# Editing a nanobody against SecA

Our target is preprotein translocase subunit SecA from Bacillaceae, and this sequence may represent just one domain: MFAVHFFEKKNLLLSQLLNRVPTEGEDLKIKGRKAKVTSVTNVDEKIVHVQVVVETVTKSKFVVDNAKKKKK

Our starting binder is a nanobody of 120 residues: EVQLAESGGGLVEPGGSLRLSCAASGRTSRILVMGWGRQAPGKQRELVATITDDGEPAYVDSVKGRFTISRDNAKNTVYLQMNSLKPEDTAVYYCNADELTYSGRFPLSWGQGTQVTVSS

Predicted structure:
């Protein structure tokens, strides 16, 4: 069981207790929105920070297809 | 980084209740998540519950319906209300806090622990 804190940049989106840690590149749903894991940091044996990029209602599918581009 | 001080542990009979508190001091940053873990003798530390700064809780299945986490952001204090306690809940309970510093770092702090013993 891990505490997984999901961040978009410095914004905490969600904190969950999970049996597994998400992996880089994985597609997720966070509060009903699609997201992709960009990095995973183990802060502790049981506490993990996961950076994601979240699809917005106004984002185009082209932006999703170019998820490898790292925009600030 | 914050310093964490737990209180409220003790000896209680099965079916009883305890309320744990954990105050954070030395704050130079925003505390994003506070939570509780526990470690029973001979076992690894396990997570119990977390709560975000906007008040969203999460629990492990073994405590759902019996434990309630809450938080007072003005006091930087997290609470764990433990009801319907079982001998299996016997452990040292540790508070934790996950911060965001002004420099963009996310330091994690753990407290020293408070003993909870559930025994007839």
């Amino acid at each position: 069981m891990f505490a997984v804190h999901f961040f978009e940049k410095k914004n905490l989106l969600l904190s969950q207790l999970l049996n597994r840690v998400p992996t880089e590149g994985e597609d997720l749903k966070i509060k009903g929105r699609k997201a992709k894991v960009t990095s995973v940091t183990n802060v502790d044996e049981k506490i993990v920070h996961v950076q994601v990029v979240v699809e917005t209602v106004t984002k185009s599918k082209f932006v999703v297809d170019n998820a490898k581009k790292k925009k600030k | 980084e914050v310093q964490l001080a737990e209180s409220g542990g003790g000896l209680v009979e099965p079916g009883g209740s305890l309320r744990l508190s954990c105050a954070a001091s030395g704050r130079t940053s925003r505390i994003l998540v506070m939570g509780w873990g526990r470690q029973a003798p001979g076992k690894q530390r396990e997570l119990v519950a977390t709560i975000t700064d906007d008040g969203e809780p999460a629990y492990v299945d073994s405590v759902k319906g019996r434990f309630t986490i809450s938080r007072d952001n003005a006091k930087n204090t997290v609470y764990l209300q433990m009801n319907s306690l079982k001998p299996e809940d016997t452990a040292v309970y540790y508070c934790n806090a996950d911060e965001l510093t002004y420099s963009g770092r996310f330091p994690l702090s753990w407290g020293q622990g408070t003993q909870v013993t559930v025994s007839s």

We number sequentially along each chain, without an antibody numbering scheme. Every structure and binding outcome here is computed, and none is measured.

The site is built from strands and their neighboring loops. The target's strands present nonpolar groups at F2, A3, F7, L12, L17 and I47, along with the histidines H5 and H49. Its loops add V43, the acidic D44, and the lysines K10, K31 and K46. The nanobody meets this surface with all three CDRs and part of its framework.

At each step we edit the running best and compare the result with it.

## Step 1: F106T

We begin in CDR3 with F106T, which is predicted to bind worse. The binder's F106 lies against the target's F7 and H49, and with threonine the model finds no reliable placement for the nanobody. A small, polar side chain probably cannot replace a ring among these aromatic neighbors. We keep the starting design.

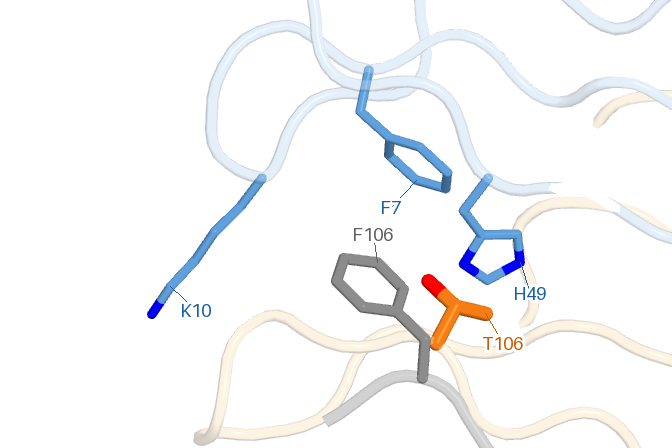
F106T near the target's F7, K10 and H49, with the old side chain in gray, the new one in orange and target residues in blue. In every panel, a dashed line is a polar contact in that particular model; some don't hold up in repeat predictions, and the text doesn't count them.

## Step 2: A58P and F106L

Pairing A58P in CDR2 with F106L is predicted to weaken binding greatly. Beforehand, A58 touches the target's L17 and F106 touches its F7 and H49; afterward, the arrangement is too uncertain to read. Proline restricts the backbone, and leucine is hydrophobic but lacks a flat ring. Either could be responsible, and we keep neither.

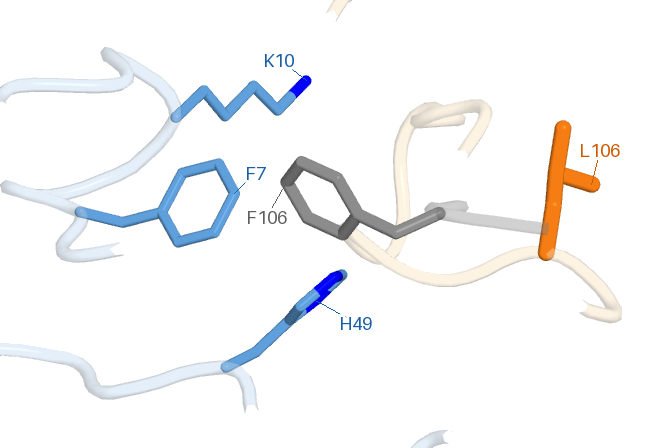
F106L beside the target's F7, K10 and H49.

## Step 3: E99Y

With E99Y in CDR3, predicted binding is improved. Neither side chain makes a lasting contact with the target. Elsewhere, the binder's V33 gains the target's L12, framework L47 gains I47, and F106 gains K10. Tyrosine may help the loop settle, though that is only an inference. E99Y enters the running best.

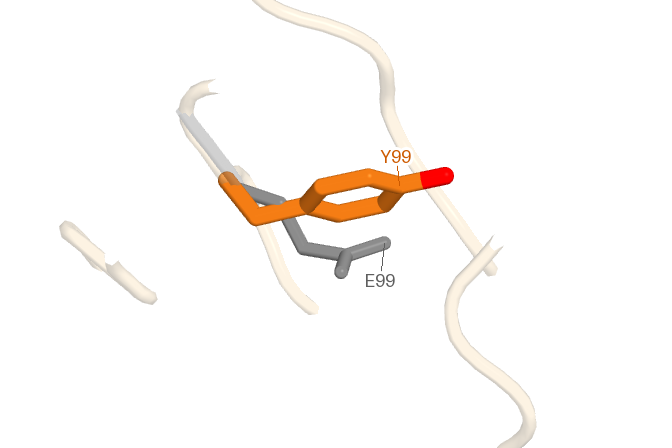
E99Y, with no target residue close enough to draw.

## Step 4: D98M

Next door, D98M is predicted to be severely damaging. In the running best, D98 hydrogen-bonds to the target's H5 and H49 and also rests against H5. Methionine leaves us without a dependable model of the complex. A carboxylate is a good partner for histidine, and a nonpolar chain presumably cannot stand in for it. The aspartate stays.

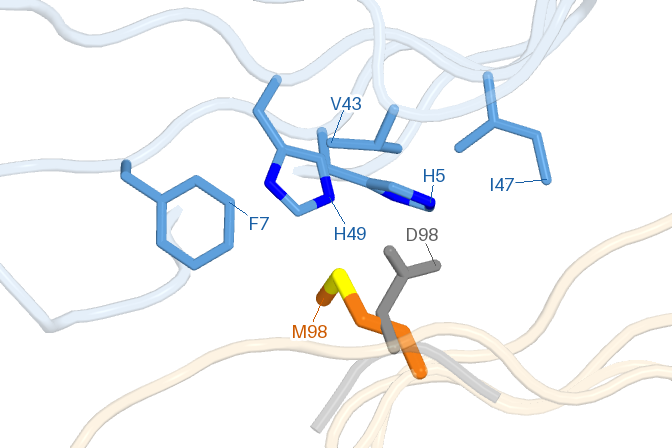
D98M among the target's H5, F7, V43, I47 and H49.

## Step 5: D98E

Now consider D98E, which is predicted to bind much worse. Glutamate preserves the charge, the hydrogen bonds to the target's H5 and H49, and the packing against H5. What disappears is the contact between the binder's L47 and the target's I47.

That hardly explains so large a drop. Perhaps the extra methylene reaches the histidines only at some cost to the overall fit. We retain D98.

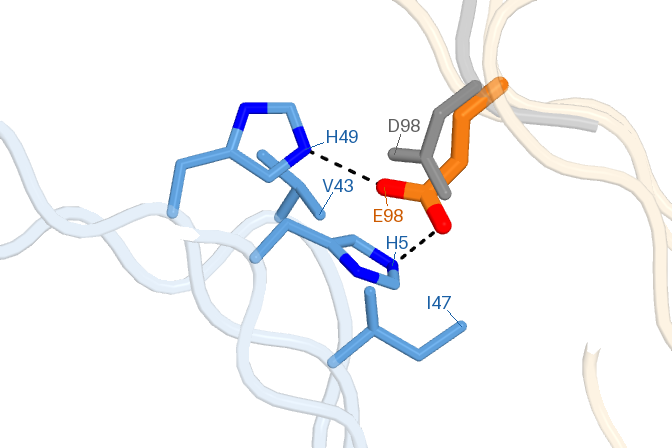
D98E with the target's H5, V43, I47 and H49.

## Step 6: D54A and G104D

Together, D54A in CDR2 and G104D in CDR3 are predicted to be beneficial. Position 54 has no persistent target contact before or after. At 104, glycine only grazes the target's K10, whereas aspartate lies against it and forms a salt bridge. Charge pairing is an appealing explanation, but we never see either edit alone. Both are carried forward.

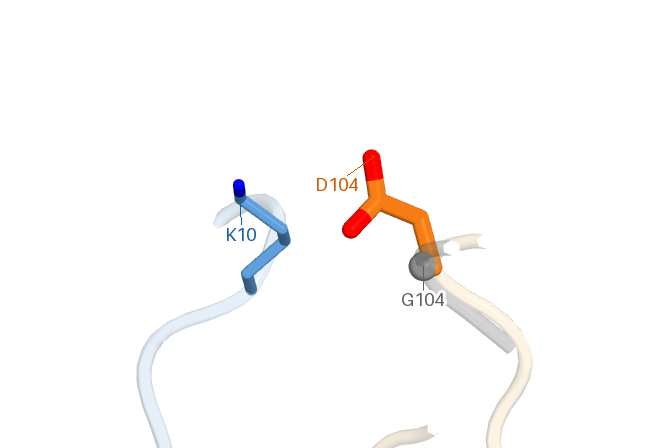
G104D next to the target's K10.

## Step 7: L32F and L100V

For L32F in CDR1 plus L100V in CDR3, predicted binding is sharply reduced. The binder's L32 touches the target's F7 and L12, and phenylalanine keeps these while adding K10. Meanwhile, the shorter valine loses the contact that L100 has with K10, and the salt bridge from the binder's E56 to the target's K31 breaks.

The larger ring may shift the nanobody, or valine may simply fall short. Both leucines stay.

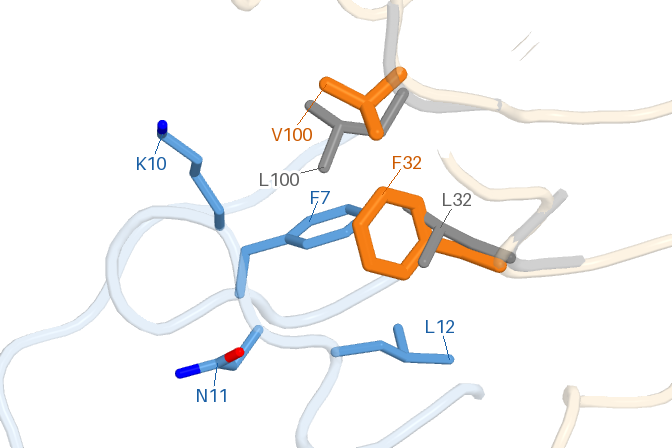
L32F and L100V around the target's F7, K10, N11 and L12.

## Step 8: T101D

T101D, in CDR3, is predicted to be neutral. Neither threonine nor aspartate engages the target consistently, which may be why the new charge matters so little. The binder's R30 gains a hydrogen bond to the backbone of the target's K10, with no clear predicted advantage. The running best is unchanged.

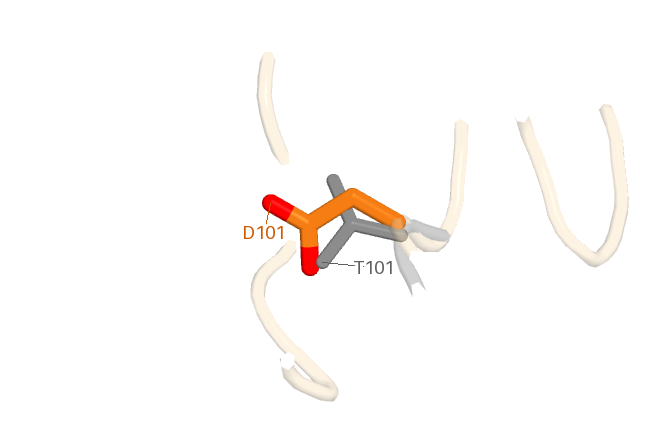
T101D, with no target residue within drawing range.

## Step 9: P107R

Further along CDR3, P107R is predicted to strengthen binding. Neither proline nor arginine holds a contact with the target. The binder's D104 trades its packing against the target's K10 for a backbone hydrogen bond to that residue, while D98 lets go of H5 and keeps H49.

These exchanges do not obviously explain the gain, although removing proline may free the loop to adjust. We adopt P107R.

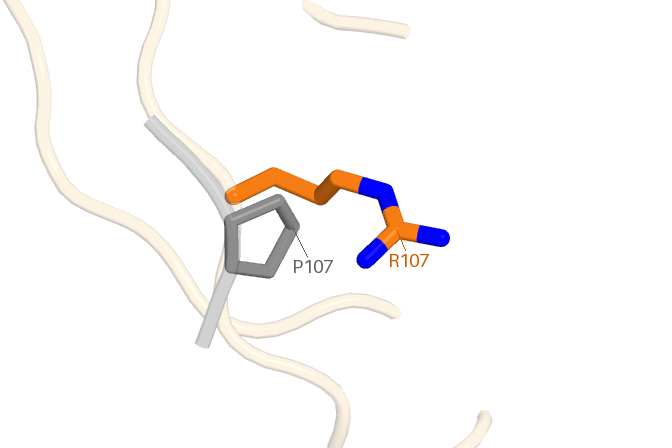
P107R, which has no target residue near enough to show.

## Step 10: L100P and L108E

The CDR3 pair L100P and L108E is predicted to be strongly deleterious. Proline gives up the contact of L100 with the target's K10. L108 covers the target's V43, D44 and I47, and glutamate retains only V43 and I47.

Around K10, the binder's F106 loses contact and D104 swaps its backbone hydrogen bond for a salt bridge. New packing of D98 against the target's H5 and W110 against I47 does not compensate. A stiffer loop and an acid near D44 are both plausible costs. We discard the pair.

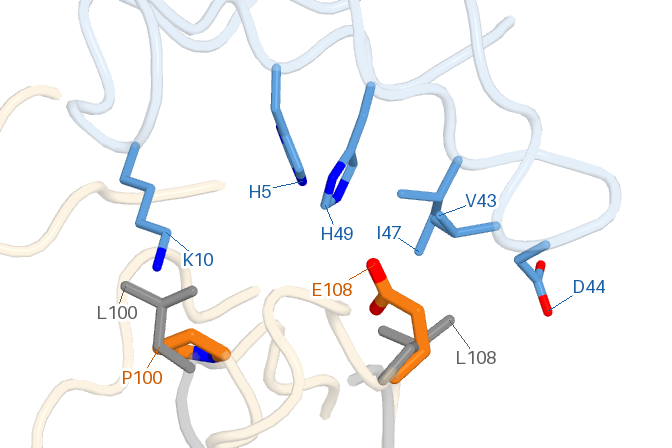
L108E and L100P with the target's H5, K10, V43, D44, I47 and H49.

## Step 11: N96G and D98N

A design carrying N96G and D98N, both in CDR3, is predicted to bind far worse. N96 only brushes the target's I47, while D98 touches and hydrogen-bonds to H49. After the edits, no trustworthy arrangement emerges. Asparagine resembles aspartate in shape but lacks its charge, and glycine may loosen the base of the loop. We cannot separate these effects, and neither edit is kept.

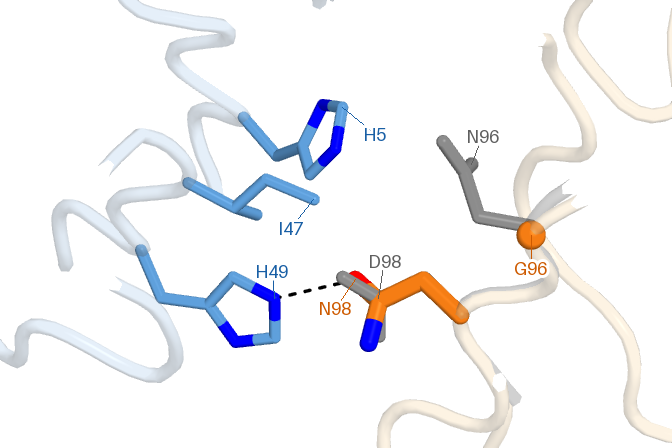
D98N and N96G near the target's H5, I47 and H49.

## Step 12: L108E

On its own, L108E is predicted to weaken binding. Where leucine covers the target's V43, D44 and I47, glutamate only skims V43 and D44. The binder's W110 loses its hydrogen bond to D44, although it gains contact with I47, as D98 does with H5.

A negative charge seems poorly suited to a greasy patch bordered by an acid. The drop is smaller than in step 10, suggesting that L100P adds its own cost there. L108 stays.

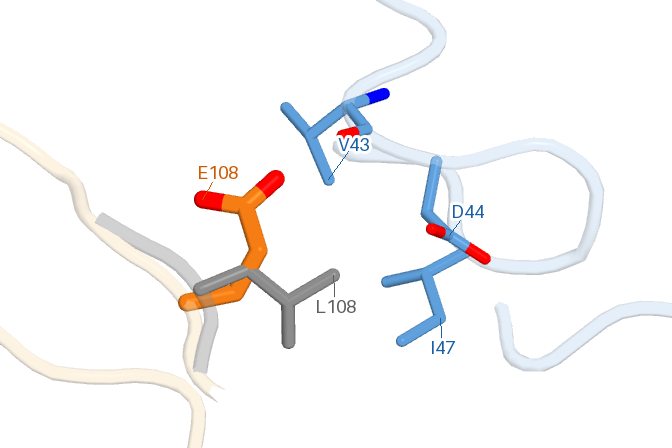
L108E facing the target's V43, D44 and I47.

## Step 13: D98H and F106Y

Combining D98H with F106Y is predicted to be highly damaging. Histidine abandons the target's H49, hydrogen-bonding instead to H5 and leaning on H5 and F7. Tyrosine keeps the contacts of F106 with F7 and H49 and adds a hydrogen bond to the backbone of K9, but loses K10. The binder's L100 also loses K10, while D104 gains packing there.

Losing the link from position 98 to H49 may matter, but tyrosine could share the blame. We take neither edit.

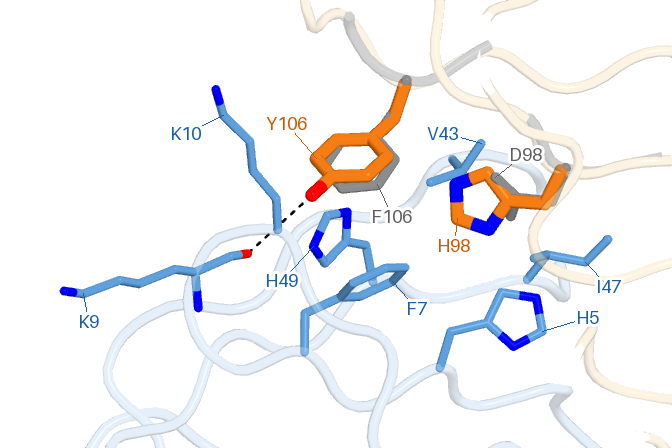
F106Y and D98H amid the target's H5, F7, K9, K10, I47 and H49.

## Step 14: A58F

Back in CDR2, A58F greatly reduces predicted binding. Alanine touches the target's L17, and phenylalanine touches both L17 and Q16. The binder's D98 and W110 also gain packing against H5 and I47, respectively.

The contacts alone do not account for this outcome. The ring may be too bulky to sit comfortably against the strand, so we keep alanine.

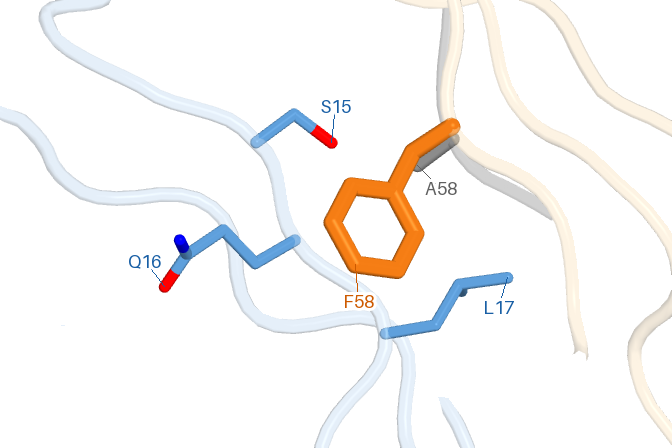
A58F alongside the target's S15, Q16 and L17.

## Step 15: L32M and V33S

In CDR1, L32M with V33S is predicted to bind substantially worse. Methionine keeps the leucine's contact with the target's F7 and adds L12. Serine barely reaches H5 and L12, against which valine sits firmly. The binder's T50 replaces A58 against L17, and W110 loses its hydrogen bond to D44.

A poorly paired hydroxyl or a more flexible chain at 32 could each be costly. Neither edit goes forward.

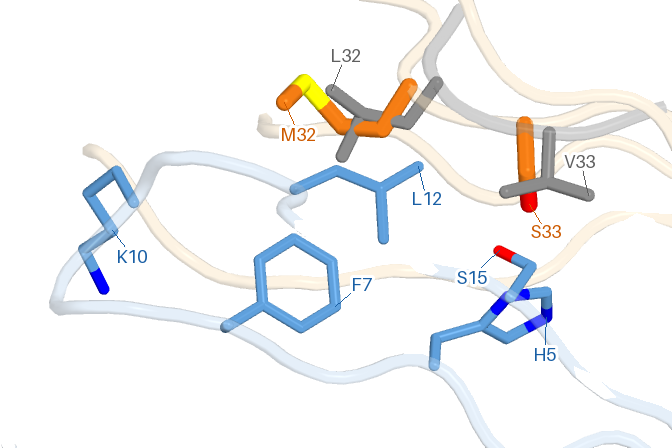
L32M and V33S by the target's H5, F7, K10, L12 and S15.

## Step 16: V33A and T101D

V33A together with T101D is predicted to be advantageous. Alanine keeps the valine's contact with the target's H5 and gives up L12, while position 101 still has no regular partner. The binder's T50 takes over L17 from A58, T52 gains S15, and D98 recovers its hydrogen bond to H5.

A smaller nonpolar residue at 33 may let the surfaces settle closer. The neutral result for T101D in step 8 points toward V33A, but that result comes from an earlier background, so the credit is uncertain. Both edits join the running best.

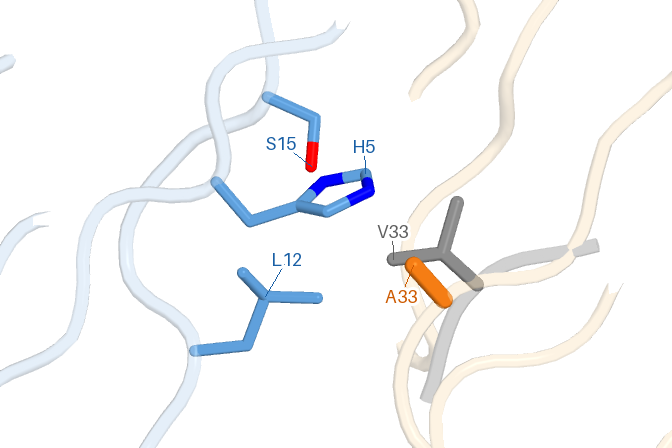
V33A near the target's H5, L12 and S15.

## Step 17: D98H

As a single edit, D98H is predicted to be profoundly deleterious. Aspartate hydrogen-bonds to the target's H5 and H49 and rests against H49; with histidine, the model cannot place the nanobody convincingly. A larger ring without a negative charge appears to be a poor substitute, even with F106 intact. We keep D98.

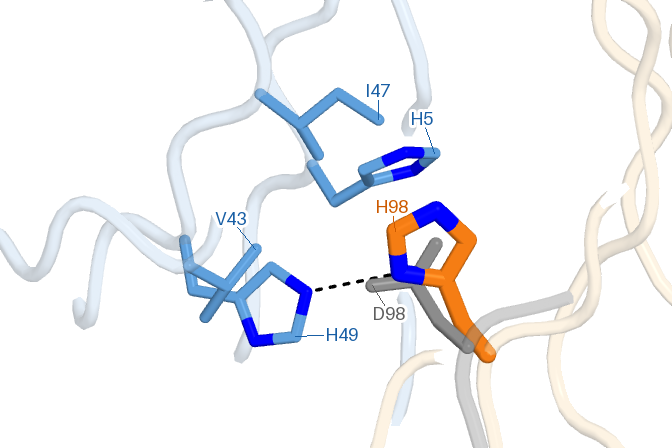
D98H with the target's H5, V43, I47 and H49.

## The resulting design

The overall best comes from step 16 and carries V33A, D54A, E99Y, T101D, G104D and P107R. It is predicted to bind far better than the starting nanobody, and its interface is modelled with confidence.

Here is its sequence: EVQLAESGGGLVEPGGSLRLSCAASGRTSRILAMGWGRQAPGKQRELVATITDAGEPAYVDSVKGRFTISRDNAKNTVYLQMNSLKPEDTAVYYCNADYLDYSDRFRLSWGQGTQVTVSS

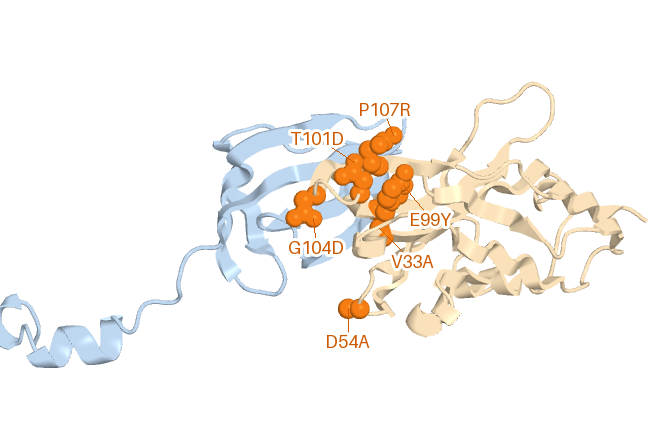
The whole final complex, with the target in pale blue, the binder in pale orange and side chains that differ from the start as orange spheres.

## What this target wants from a binder

Above all, the predictions favor a short acid at binder position 98, facing the target's H5 and H49. Every design that replaces this aspartate fares much worse, even with glutamate. They also favor phenylalanine at 106 against the target's F7 and H49, and leucine at 108 over V43 and I47.

Around the target's K10, the favored design places L100, D104 and a hydrogen bond from R30. Along the strands, it keeps L32 against F7 and small nonpolar residues at 33 and 58. The evidence for 32, 33, 100 and 104 comes from paired edits, so it is less firm.

The interface also includes the binder's T50 and T52 against the target's L17, L12 and S15, E56 paired with K31, framework L47 and V60 near the target's N-terminus, and W110 bonded to D44. None of these binder positions is edited, so their preferences remain open.

The predictions argue against a bulky ring at 58, a small polar residue at 106, and an acid at 108 beside the target's D44. They favor preserving the central contacts while exploring nearby CDR3 positions such as 99 and 107, where an edit can improve predicted binding without a lasting contact of its own.